The target is an HTH lacI-type domain-containing protein from Victivallales.

Target sequence: MPVTIHDLAKLAGLNASTISRALRNDPRVRKSTRELVRELARRHGYTPNLPARQLAAGRTGNIWFSFGSPQAAIELETAMALNDLVTRGKYDLQLVLHNNSPERLRQHLNKLCQKVADGVLVIPPGDTDACAGLTGLVNSLPVPVIMVDRYWAGLECPVVTSDNREPVRRMIDRCVEWGARSFYLEYAGSNPVSRNRAEAARACLAERNLPVLPYPDSGRIDNELPAAVLGNSGSFTPTGRAELYGAFFDGCDNSALRSFRHVIVCRQNFPAIAERAASILFGLLHDPEAEAPAFTEIPPREFLEL

Starting minibinder, 68 residues: MAKIMLYKQGDSYALLVNDDDDDDQIFNPFIFDDKEDAIKIAKSFVKLLGNSKVTASDNLDVDVDLLR

Folding the sequences together gives this model.
Amino acid sequence: MPVTIHDLAKLAGLNASTISRALRNDPRVRKSTRELVRELARRHGYTPNLPARQLAAGRTGNIWFSFGSPQAAIELETAMALNDLVTRGKYDLQLVLHNNSPERLRQHLNKLCQKVADGVLVIPPGDTDACAGLTGLVNSLPVPVIMVDRYWAGLECPVVTSDNREPVRRMIDRCVEWGARSFYLEYAGSNPVSRNRAEAARACLAERNLPVLPYPDSGRIDNELPAAVLGNSGSFTPTGRAELYGAFFDGCDNSALRSFRHVIVCRQNFPAIAERAASILFGLLHDPEAEAPAFTEIPPREFLEL
Amino acid sequence: MAKIMLYKQGDSYALLVNDDDDDDQIFNPFIFDDKEDAIKIAKSFVKLLGNSKVTASDNLDVDVDLLR
Repeated sequence: MPVTIHDLAKLAGLNASTISRALRNDPRVRKSTRELVRELARRHGYTPNLPARQLAAGRTGNIWFSFGSPQAAIELETAMALNDLVTRGKYDLQLVLHNNSPERLRQHLNKLCQKVADGVLVIPPGDTDACAGLTGLVNSLPVPVIMVDRYWAGLECPVVTSDNREPVRRMIDRCVEWGARSFYLEYAGSNPVSRNRAEAARACLAERNLPVLPYPDSGRIDNELPAAVLGNSGSFTPTGRAELYGAFFDGCDNSALRSFRHVIVCRQNFPAIAERAASILFGLLHDPEAEAPAFTEIPPREFLEL
Repeated sequence: MAKIMLYKQGDSYALLVNDDDDDDQIFNPFIFDDKEDAIKIAKSFVKLLGNSKVTASDNLDVDVDLLR
């Protein structure tokens, strides 16, 4: 049986309101008291108020975040930002992993048809082309759905994603400033985000009369002049005949850095994406008839040169 | 140093993730129905945050050293 706030109050020799304030890090409670209460809660397995929360009729008080694999910092950063936002709205955030499986996502959606949560935020599997068969199920859900980061055609729910055009243009311009004269595209994802990045790159390079070539499967680039590799992430190690530059989203592995003389990274703003997605979701939870933007693009957080 | 704490509560699992900066921190656990998902996410936070202290409540049968 989970320990209650009354049990903690008895253990600490404090009243229940002080326990509650301490667990919320209320600065009106002494730091030493906050530390004592947190240690007692940790030791006895107390989590605040989740199973005992009183709910309005027809609400669970539970919001799902359904996402792929925890290997990417992106999804964890989004989860952390969402958790802060959702709990201020008096909901619990439940994490539900689909492991980048469209079939597991389908199982999540089927459970949501039974209203096991009041709403859901989804970062869909990386292969969103394989999710097309889920469109009808998503569009018919009885609870609000927000697609985050990735999406696919035919969705009627709001989408909150990154700007994938201007960052590509800016990173290309930086590579040209470094001396790049030909460009290799590694935007290989089976999703609209990767295709939009590739389209933006081709348009940008065509305007500048610069050659664009597909990234070779071998990773061996036959370049006579300095070249740039443009990709979704800096997780591969090409070899070239001349200097190579890299332009990637979010980060670049240390091993990949060794292949490039210079790298520019666009840091996507997942805290801001989370904030916008949560805002839209709470608007729909408050008023299901509310209008929400169908498609929202968030500017990058920053660019870093490595 | 980040603090990562895993608890079992009834049939659910809770994961607390606190930043090194403990000024005005709010303890809002992530909730899971699946133990393995909770463990996967805990491991991922250890990797993401680096230097971290990992604990588990007494009512949870998990080897915290395996989370590192």

Every structure and every effect on binding described here comes from computation rather than experiment.

## Trial 1: Leu48→Tyr

Leu48, in the binder's helix, rests against Ala73 and Leu76 of a target helix. The Leu48→Tyr variant is predicted to bind more tightly than the starting design and becomes the template, the design on which further replacements are made. Tyrosine keeps both contacts and also reaches target Met80, so the gain probably comes from covering more of this nonpolar surface.

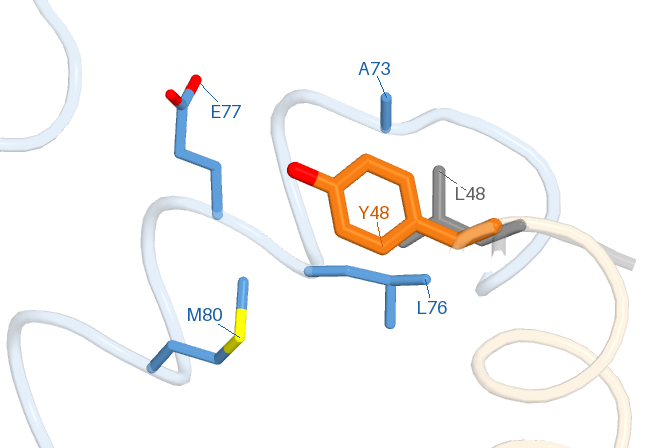
Leu48→Tyr, with the old side chain in gray, the new one in orange, and target Ala73, Leu76, Glu77 and Met80 in blue. These views use one predicted model apiece and draw its polar contacts as dashes; a bond that most other predictions lack is treated as absent in the text.

## Trial 2: Ile31→Leu

Binder Ile31 lies in a strand, making backbone-to-backbone hydrogen bonds with target Leu93 and Leu95 while its side chain touches target Leu50. In the prediction, Ile31→Leu performs better than the template, and it is carried forward alongside Tyr48.

Leucine preserves the strand pairing but exchanges Leu50 for target Asp92 and Gln94. The binder also shifts: its Met5 meets target Pro27, its Tyr7 meets target Asp26 and Pro27, and its Gln9 loses a hydrogen bond to target Thr47. Moving the side-chain branch one carbon away from the backbone may let the paired strands settle more comfortably.

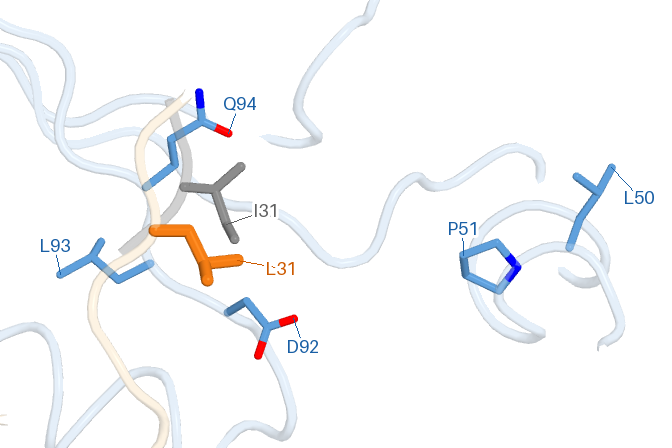
Ile31→Leu among target Leu50, Pro51, Asp92, Leu93 and Gln94.

## Trial 3: Ser44→Gly

Ser44, in the binder's helix, lies against target Pro70 and Leu76 and hydrogen-bonds to the Pro70 backbone. Set against the template, Ser44→Gly gives weaker computed binding. Glycine only grazes target Pro70, Gln71 and Leu76. The binder moves, bringing its Tyr48 to target Glu77 but separating its Met5 and Tyr7 from the target's Asp26–Pro27 loop. The missing hydrogen bond and packing are likely causes.

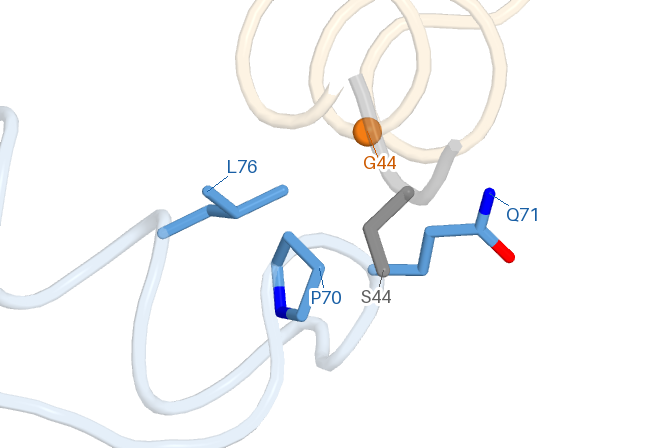
Ser44→Gly beside target Pro70, Gln71 and Leu76.

## Trial 4: Phe27→Thr

Phe27, in a binder loop, hydrogen-bonds through its backbone to target Arg28. Phe27→Thr is expected to leave affinity essentially intact, and the template is kept. Threonine touches target Asp84 instead, while binder Ser44 loses its packing against target Pro70. The aromatic ring appears dispensable.

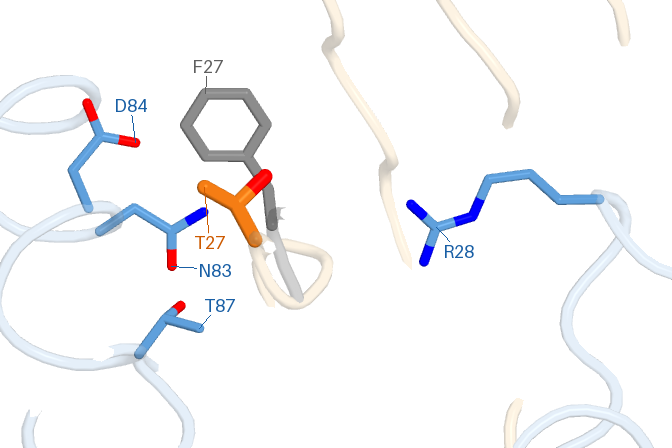
Phe27→Thr with target Arg28, Asn83, Asp84 and Thr87.

## Trial 5: Leu31→Met

The side chain of binder Leu31 sits against Asp92 and Gln94 on the target strand. With Leu31→Met, predicted affinity worsens. Methionine retains these contacts and the backbone bonds, and adds target Leu50. The binder shifts, however, so that its Met5 and Tyr7 leave the target's Asp26–Pro27 loop and Tyr7 moves to target Tyr46, Thr47 and Pro48. The longer, more flexible side chain may seat the strand less well despite the extra contact.

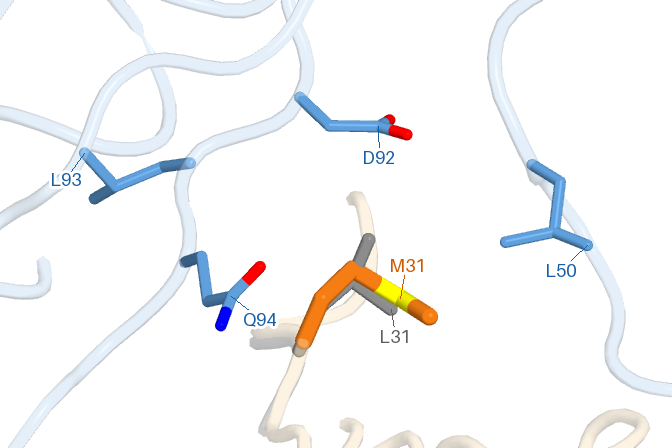
Leu31→Met near target Leu50, Asp92 and Gln94, with the old binder superimposed on the new pose.

## Trial 6: Leu31→Arg

Leu31→Arg puts a positive charge where the binder's leucine touches target Asp92 and Gln94. The calculation classes this variant as affinity-lowering. Arginine forms a salt bridge with Asp92 and keeps the strand pairing, but gives up Gln94. In the shifted complex, binder Gln9 leaves target Arg24, and binder Phe27 loses its bond to target Arg28. The salt bridge probably does not repay the lost contacts and the cost of partly desolvating two charges.

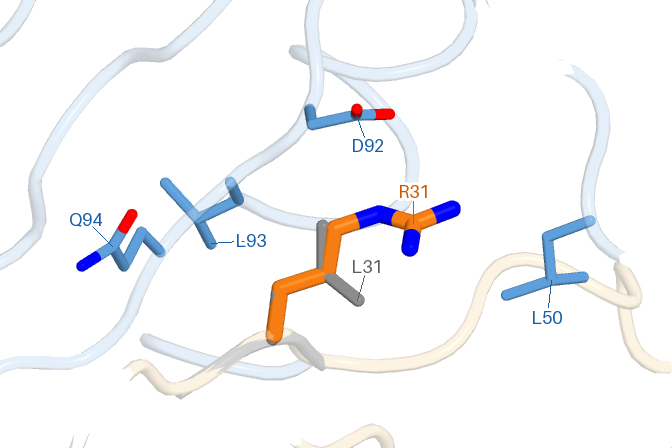
Leu31→Arg near target Asp92, Leu93 and Gln94, with the old binder overlaid on the new pose.

## Trial 7: Ile26→Glu

Ile26, in a binder loop, makes only glancing contact with target Arg21 and Thr87. The Ile26→Glu variant is modelled to bind about as tightly as the template and is not adopted. Glutamate forms a salt bridge with Arg21, but water may serve these charges nearly as well as they serve each other.

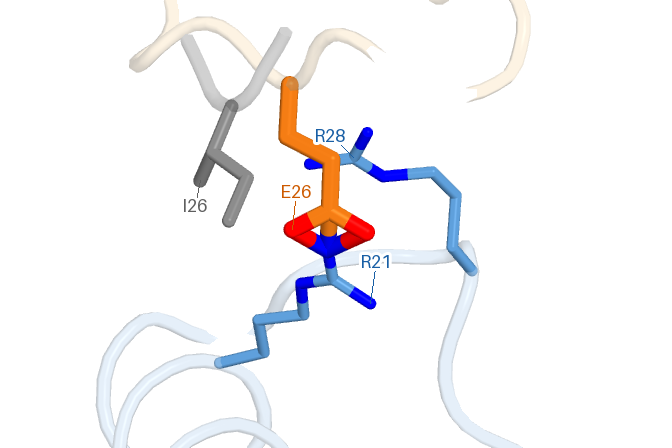
Ile26→Glu with target Arg21 and Arg28.

## Trial 8: Leu31→Pro

Leu31→Pro alters both the binder side chain that meets target Asp92 and Gln94 and the backbone that pairs with target Leu93 and Leu95. The variant is predicted to perform far worse than the template. The pairing bonds vanish, and proline merely brushes the target strand. Binder Ile41 gains target Leu95 as the complex rearranges, while binder Met5 and Tyr7 leave the target's Asp26–Pro27 loop. Proline has no amide hydrogen to donate and restricts the backbone, which very likely prevents the strands from pairing.

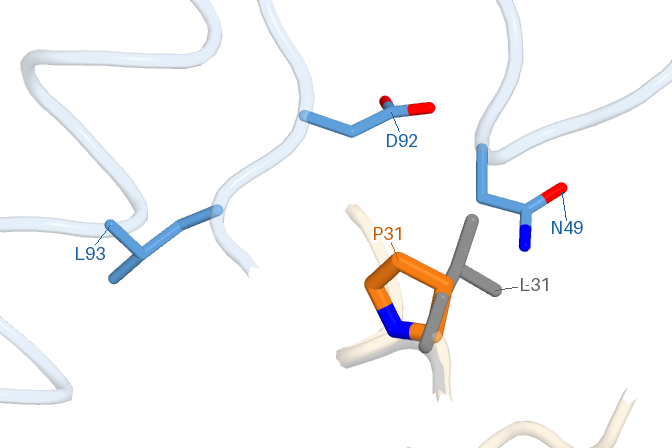
Leu31→Pro near target Asn49, Asp92 and Leu93, with the old binder superimposed on the new pose.

## Trial 9: Lys8→Gln

Lys8, in the binder's first strand, scarcely reaches target Asn25. Lys8→Gln and the template are roughly equivalent in computed binding, so lysine stays. The glutamine's backbone hydrogen-bonds to Asn25, but this peripheral contact seems to contribute little.

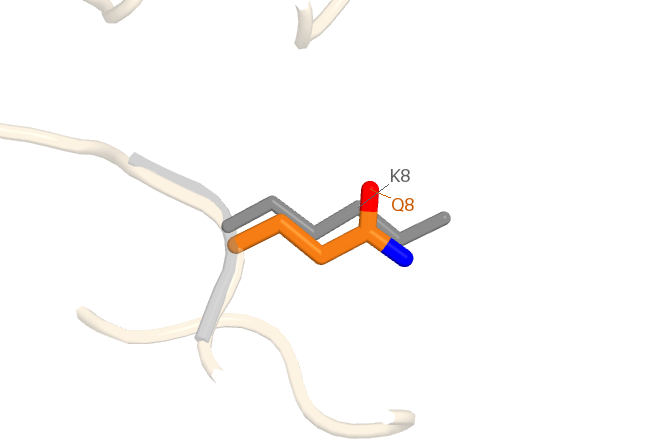
Lys8→Gln, with no target residue near enough to be drawn.

## Trial 10: Phe27→Gln

Phe27→Gln places a polar side chain at the binder loop position whose backbone bonds to target Arg28. The replacement is expected to leave affinity about where it is, and it is not retained. Glutamine loses that bond and only skims target Asn83 and Asp84. The binder moves off the target's Asp26–Pro27 loop, and its Met5, Tyr7 and Leu16 meet target Arg42. This face of the binder apparently has more than one comparable resting place.

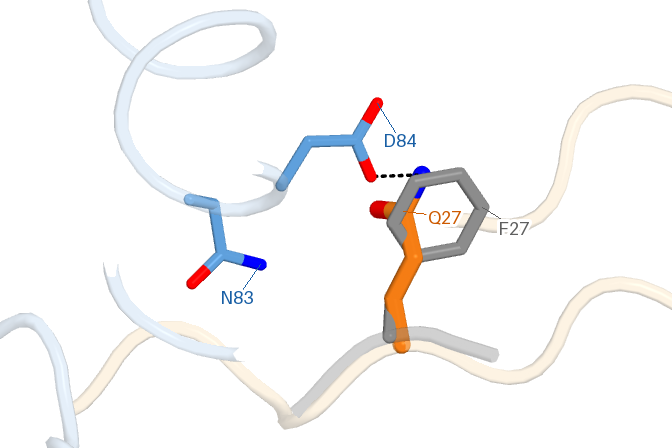
Phe27→Gln near target Asn83 and Asp84, with the old binder overlaid on the new pose.

## Trial 11: Tyr7→Phe

Tyr7, in the binder's first strand, lies across target Asn25, Asp26 and Pro27. With Tyr7→Phe, which removes only the hydroxyl, modelled affinity worsens. The ring relocates to target Thr47 and Pro48, and binder Met5, Gln9 and Leu16 lose target Pro27, Arg24 and Arg28, respectively. The less polar ring may favor a different placement, though the contacts alone do not establish why it is poorer.

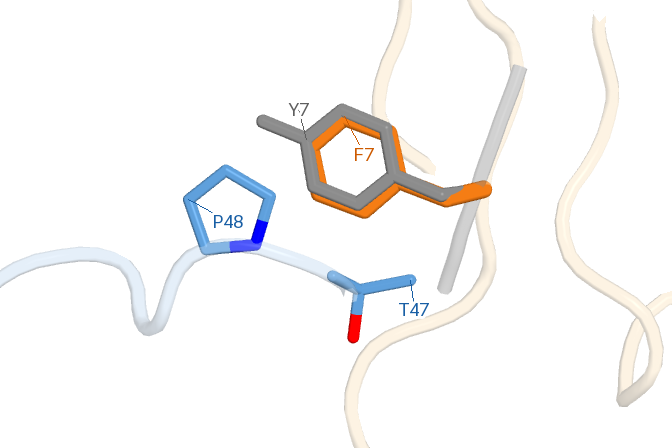
Tyr7→Phe near target Thr47 and Pro48, with the old binder superimposed on the new pose.

## Trial 12: Asp37→Tyr

Asp37, early in the binder's helix, touches target Leu97. The prediction marks Asp37→Tyr as strongly affinity-lowering. Tyrosine still touches Leu97, but the binder shifts and its Asp33 loses a hydrogen bond to target Gln94. Added bulk or lost charge may be responsible, although the contacts hardly explain so large an effect.

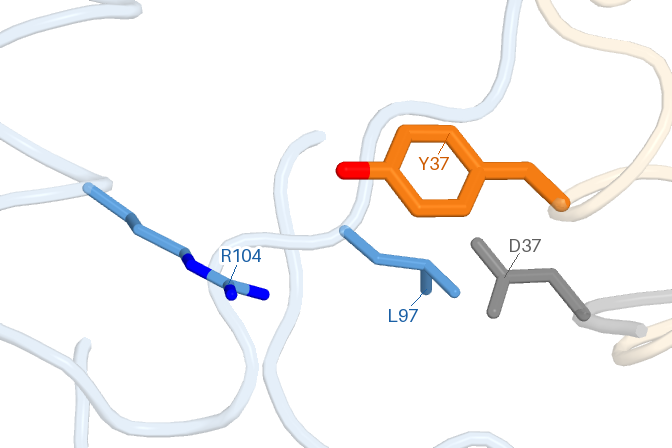
Asp37→Tyr with target Leu97 and Arg104.

## Trial 13: Phe30→Trp

Phe30, on the binder's pairing strand, fits between Ala79, Met80 and Asn83 of the target helix and Leu93 and Leu95 of the target strand. The Phe30→Trp variant is predicted to bind far less tightly than the template. Tryptophan gains a hydrogen bond to Asn83 but loses Leu93. Binder Tyr48 gains target Met80, while binder Phe27 and Ser44 lose target Arg28 and Leu76, respectively. The larger indole probably fits poorly in a pocket that suits a phenyl ring.

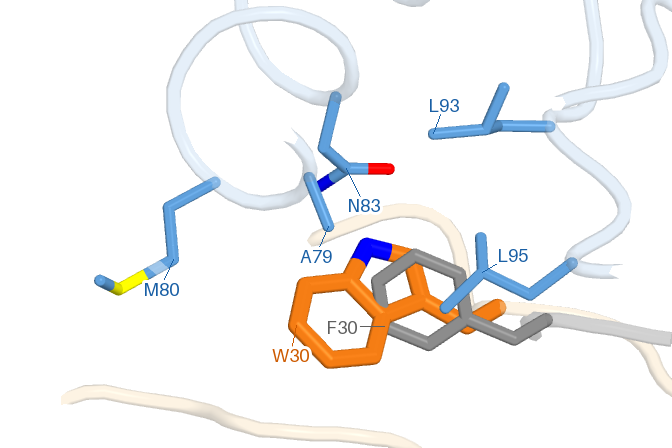
Phe30→Trp among target Ala79, Met80, Asn83, Leu93 and Leu95.

## Trial 14: Ser44→Ala

Ser44→Ala removes the hydroxyl that links the binder's helix to the backbone of target Pro70. This variant performs worse than the template in the calculation. Alanine preserves the packing against target Pro70 and Leu76, but the binder slides away from the target's Asp26–Pro27 loop. Alanine favors helices and glycine does not, so their shared decline points to the missing hydrogen bond as the likely cause.

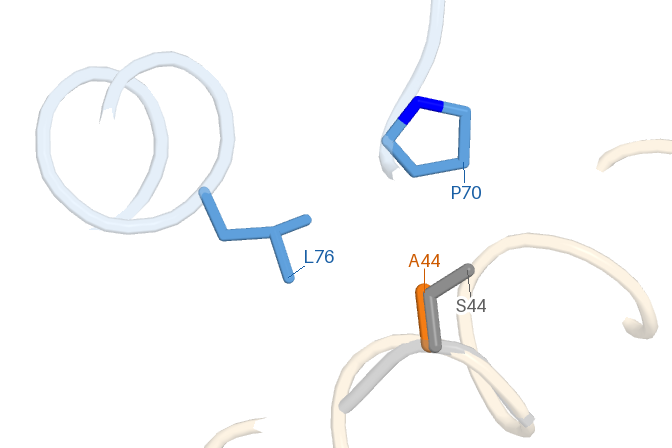
Ser44→Ala near target Pro70 and Leu76, with the old binder overlaid on the new pose.

## Trial 15: Leu16→Ser

Leu16, in the binder's second strand, leans on target Arg28. Leu16→Ser is expected to lower affinity sharply. Serine hardly reaches Arg28, and no other contact changes. Leucine may supply a nonpolar surface for the arginine side chain and may also support the binder's fold, since one weakened contact seems too little to explain the drop.

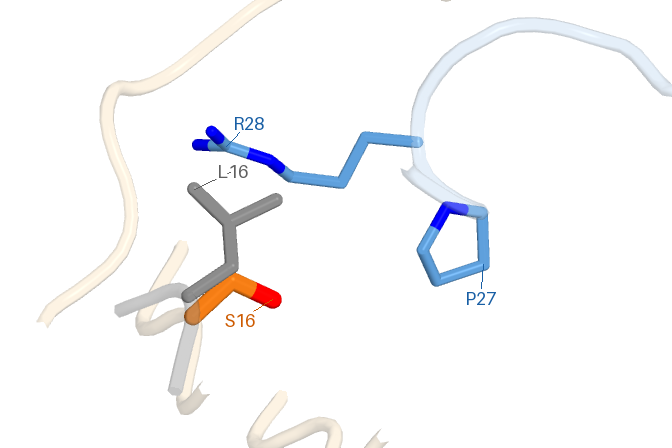
Leu16→Ser beside target Pro27 and Arg28.

## Trial 16: Tyr7→Ile

Tyr7→Ile exchanges the binder ring that covers target Asn25, Asp26 and Pro27 for a branched aliphatic side chain. Predicted affinity is roughly maintained, and the template stands. Isoleucine finds no steady partner, and binder Met5, Gln9 and Leu16 lose the same contacts as with phenylalanine. Here, however, the shift brings binder Phe27 onto target Met80 and binder Lys40 onto target Leu97, whose backbone also hydrogen-bonds to binder Asp37. These gains may provide compensation that the phenylalanine variant lacks.

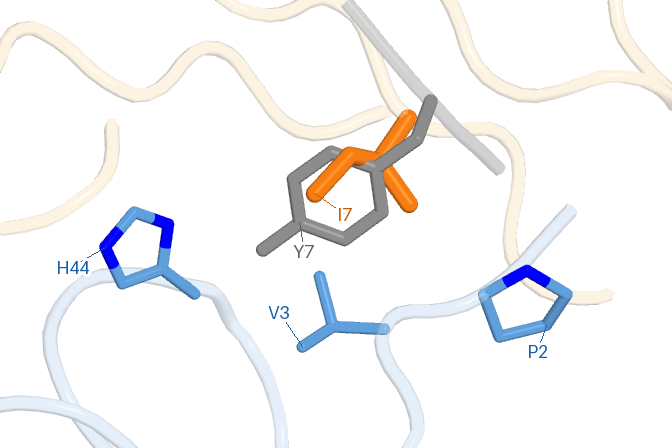
Tyr7→Ile with target Pro2, Val3 and His44, the old binder superimposed on the new pose.

## The final design

The best design carries Ile31→Leu/Tyr48 in place of the starting Leu48. Its predicted binding is far better than that of the starting design, and its interface is modelled with confidence.

Final sequence: MAKIMLYKQGDSYALLVNDDDDDDQIFNPFLFDDKEDAIKIAKSFVKYLGNSKVTASDNLDVDVDLLR

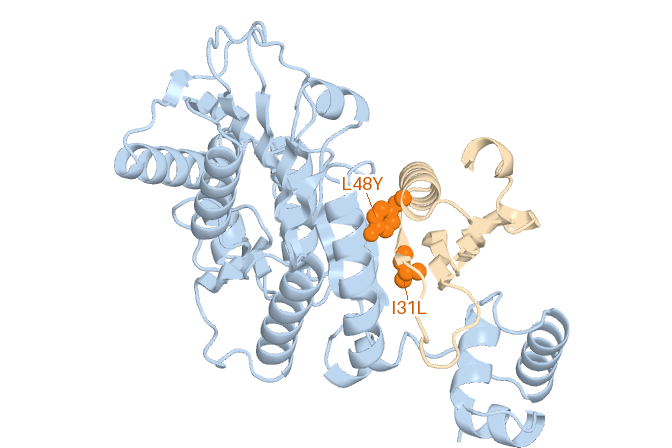
The whole final complex, with the target in pale blue, the binder in pale orange, and the side chains from Ile31→Leu/Leu48→Tyr as orange spheres.

## What the target favors

The predictions favor a binder strand that pairs with the backbone of target Leu93 and Leu95. Binder position 31 needs a backbone amide hydrogen, and leucine serves better than isoleucine, methionine or arginine. Beside it, phenylalanine at position 30 suits the pocket between the target's helix and strand.

Along the binder's helix, Ile41, Phe45 and Tyr48 cover a nonpolar surface formed by target Phe67, Pro70, Ala73, Leu76, Met80 and Leu97. The first two are untested. Tyrosine is preferred to leucine at 48, although its contact with Met80 does not persist in the final model. Binder position 44 favors a small hydrogen-bond donor, position 37 favors aspartate over tyrosine, and position 16 favors a nonpolar side chain against target Arg28.

Binder positions 8, 26 and 27 tolerate the replacements tried, while position 7 accepts isoleucine better than phenylalanine. The predictions weigh most heavily against proline at 31, larger aromatic side chains at 30 or 37, and a small polar residue at 16. An added salt bridge or hydrogen bond is not enough by itself to improve predicted affinity, particularly when it costs existing packing.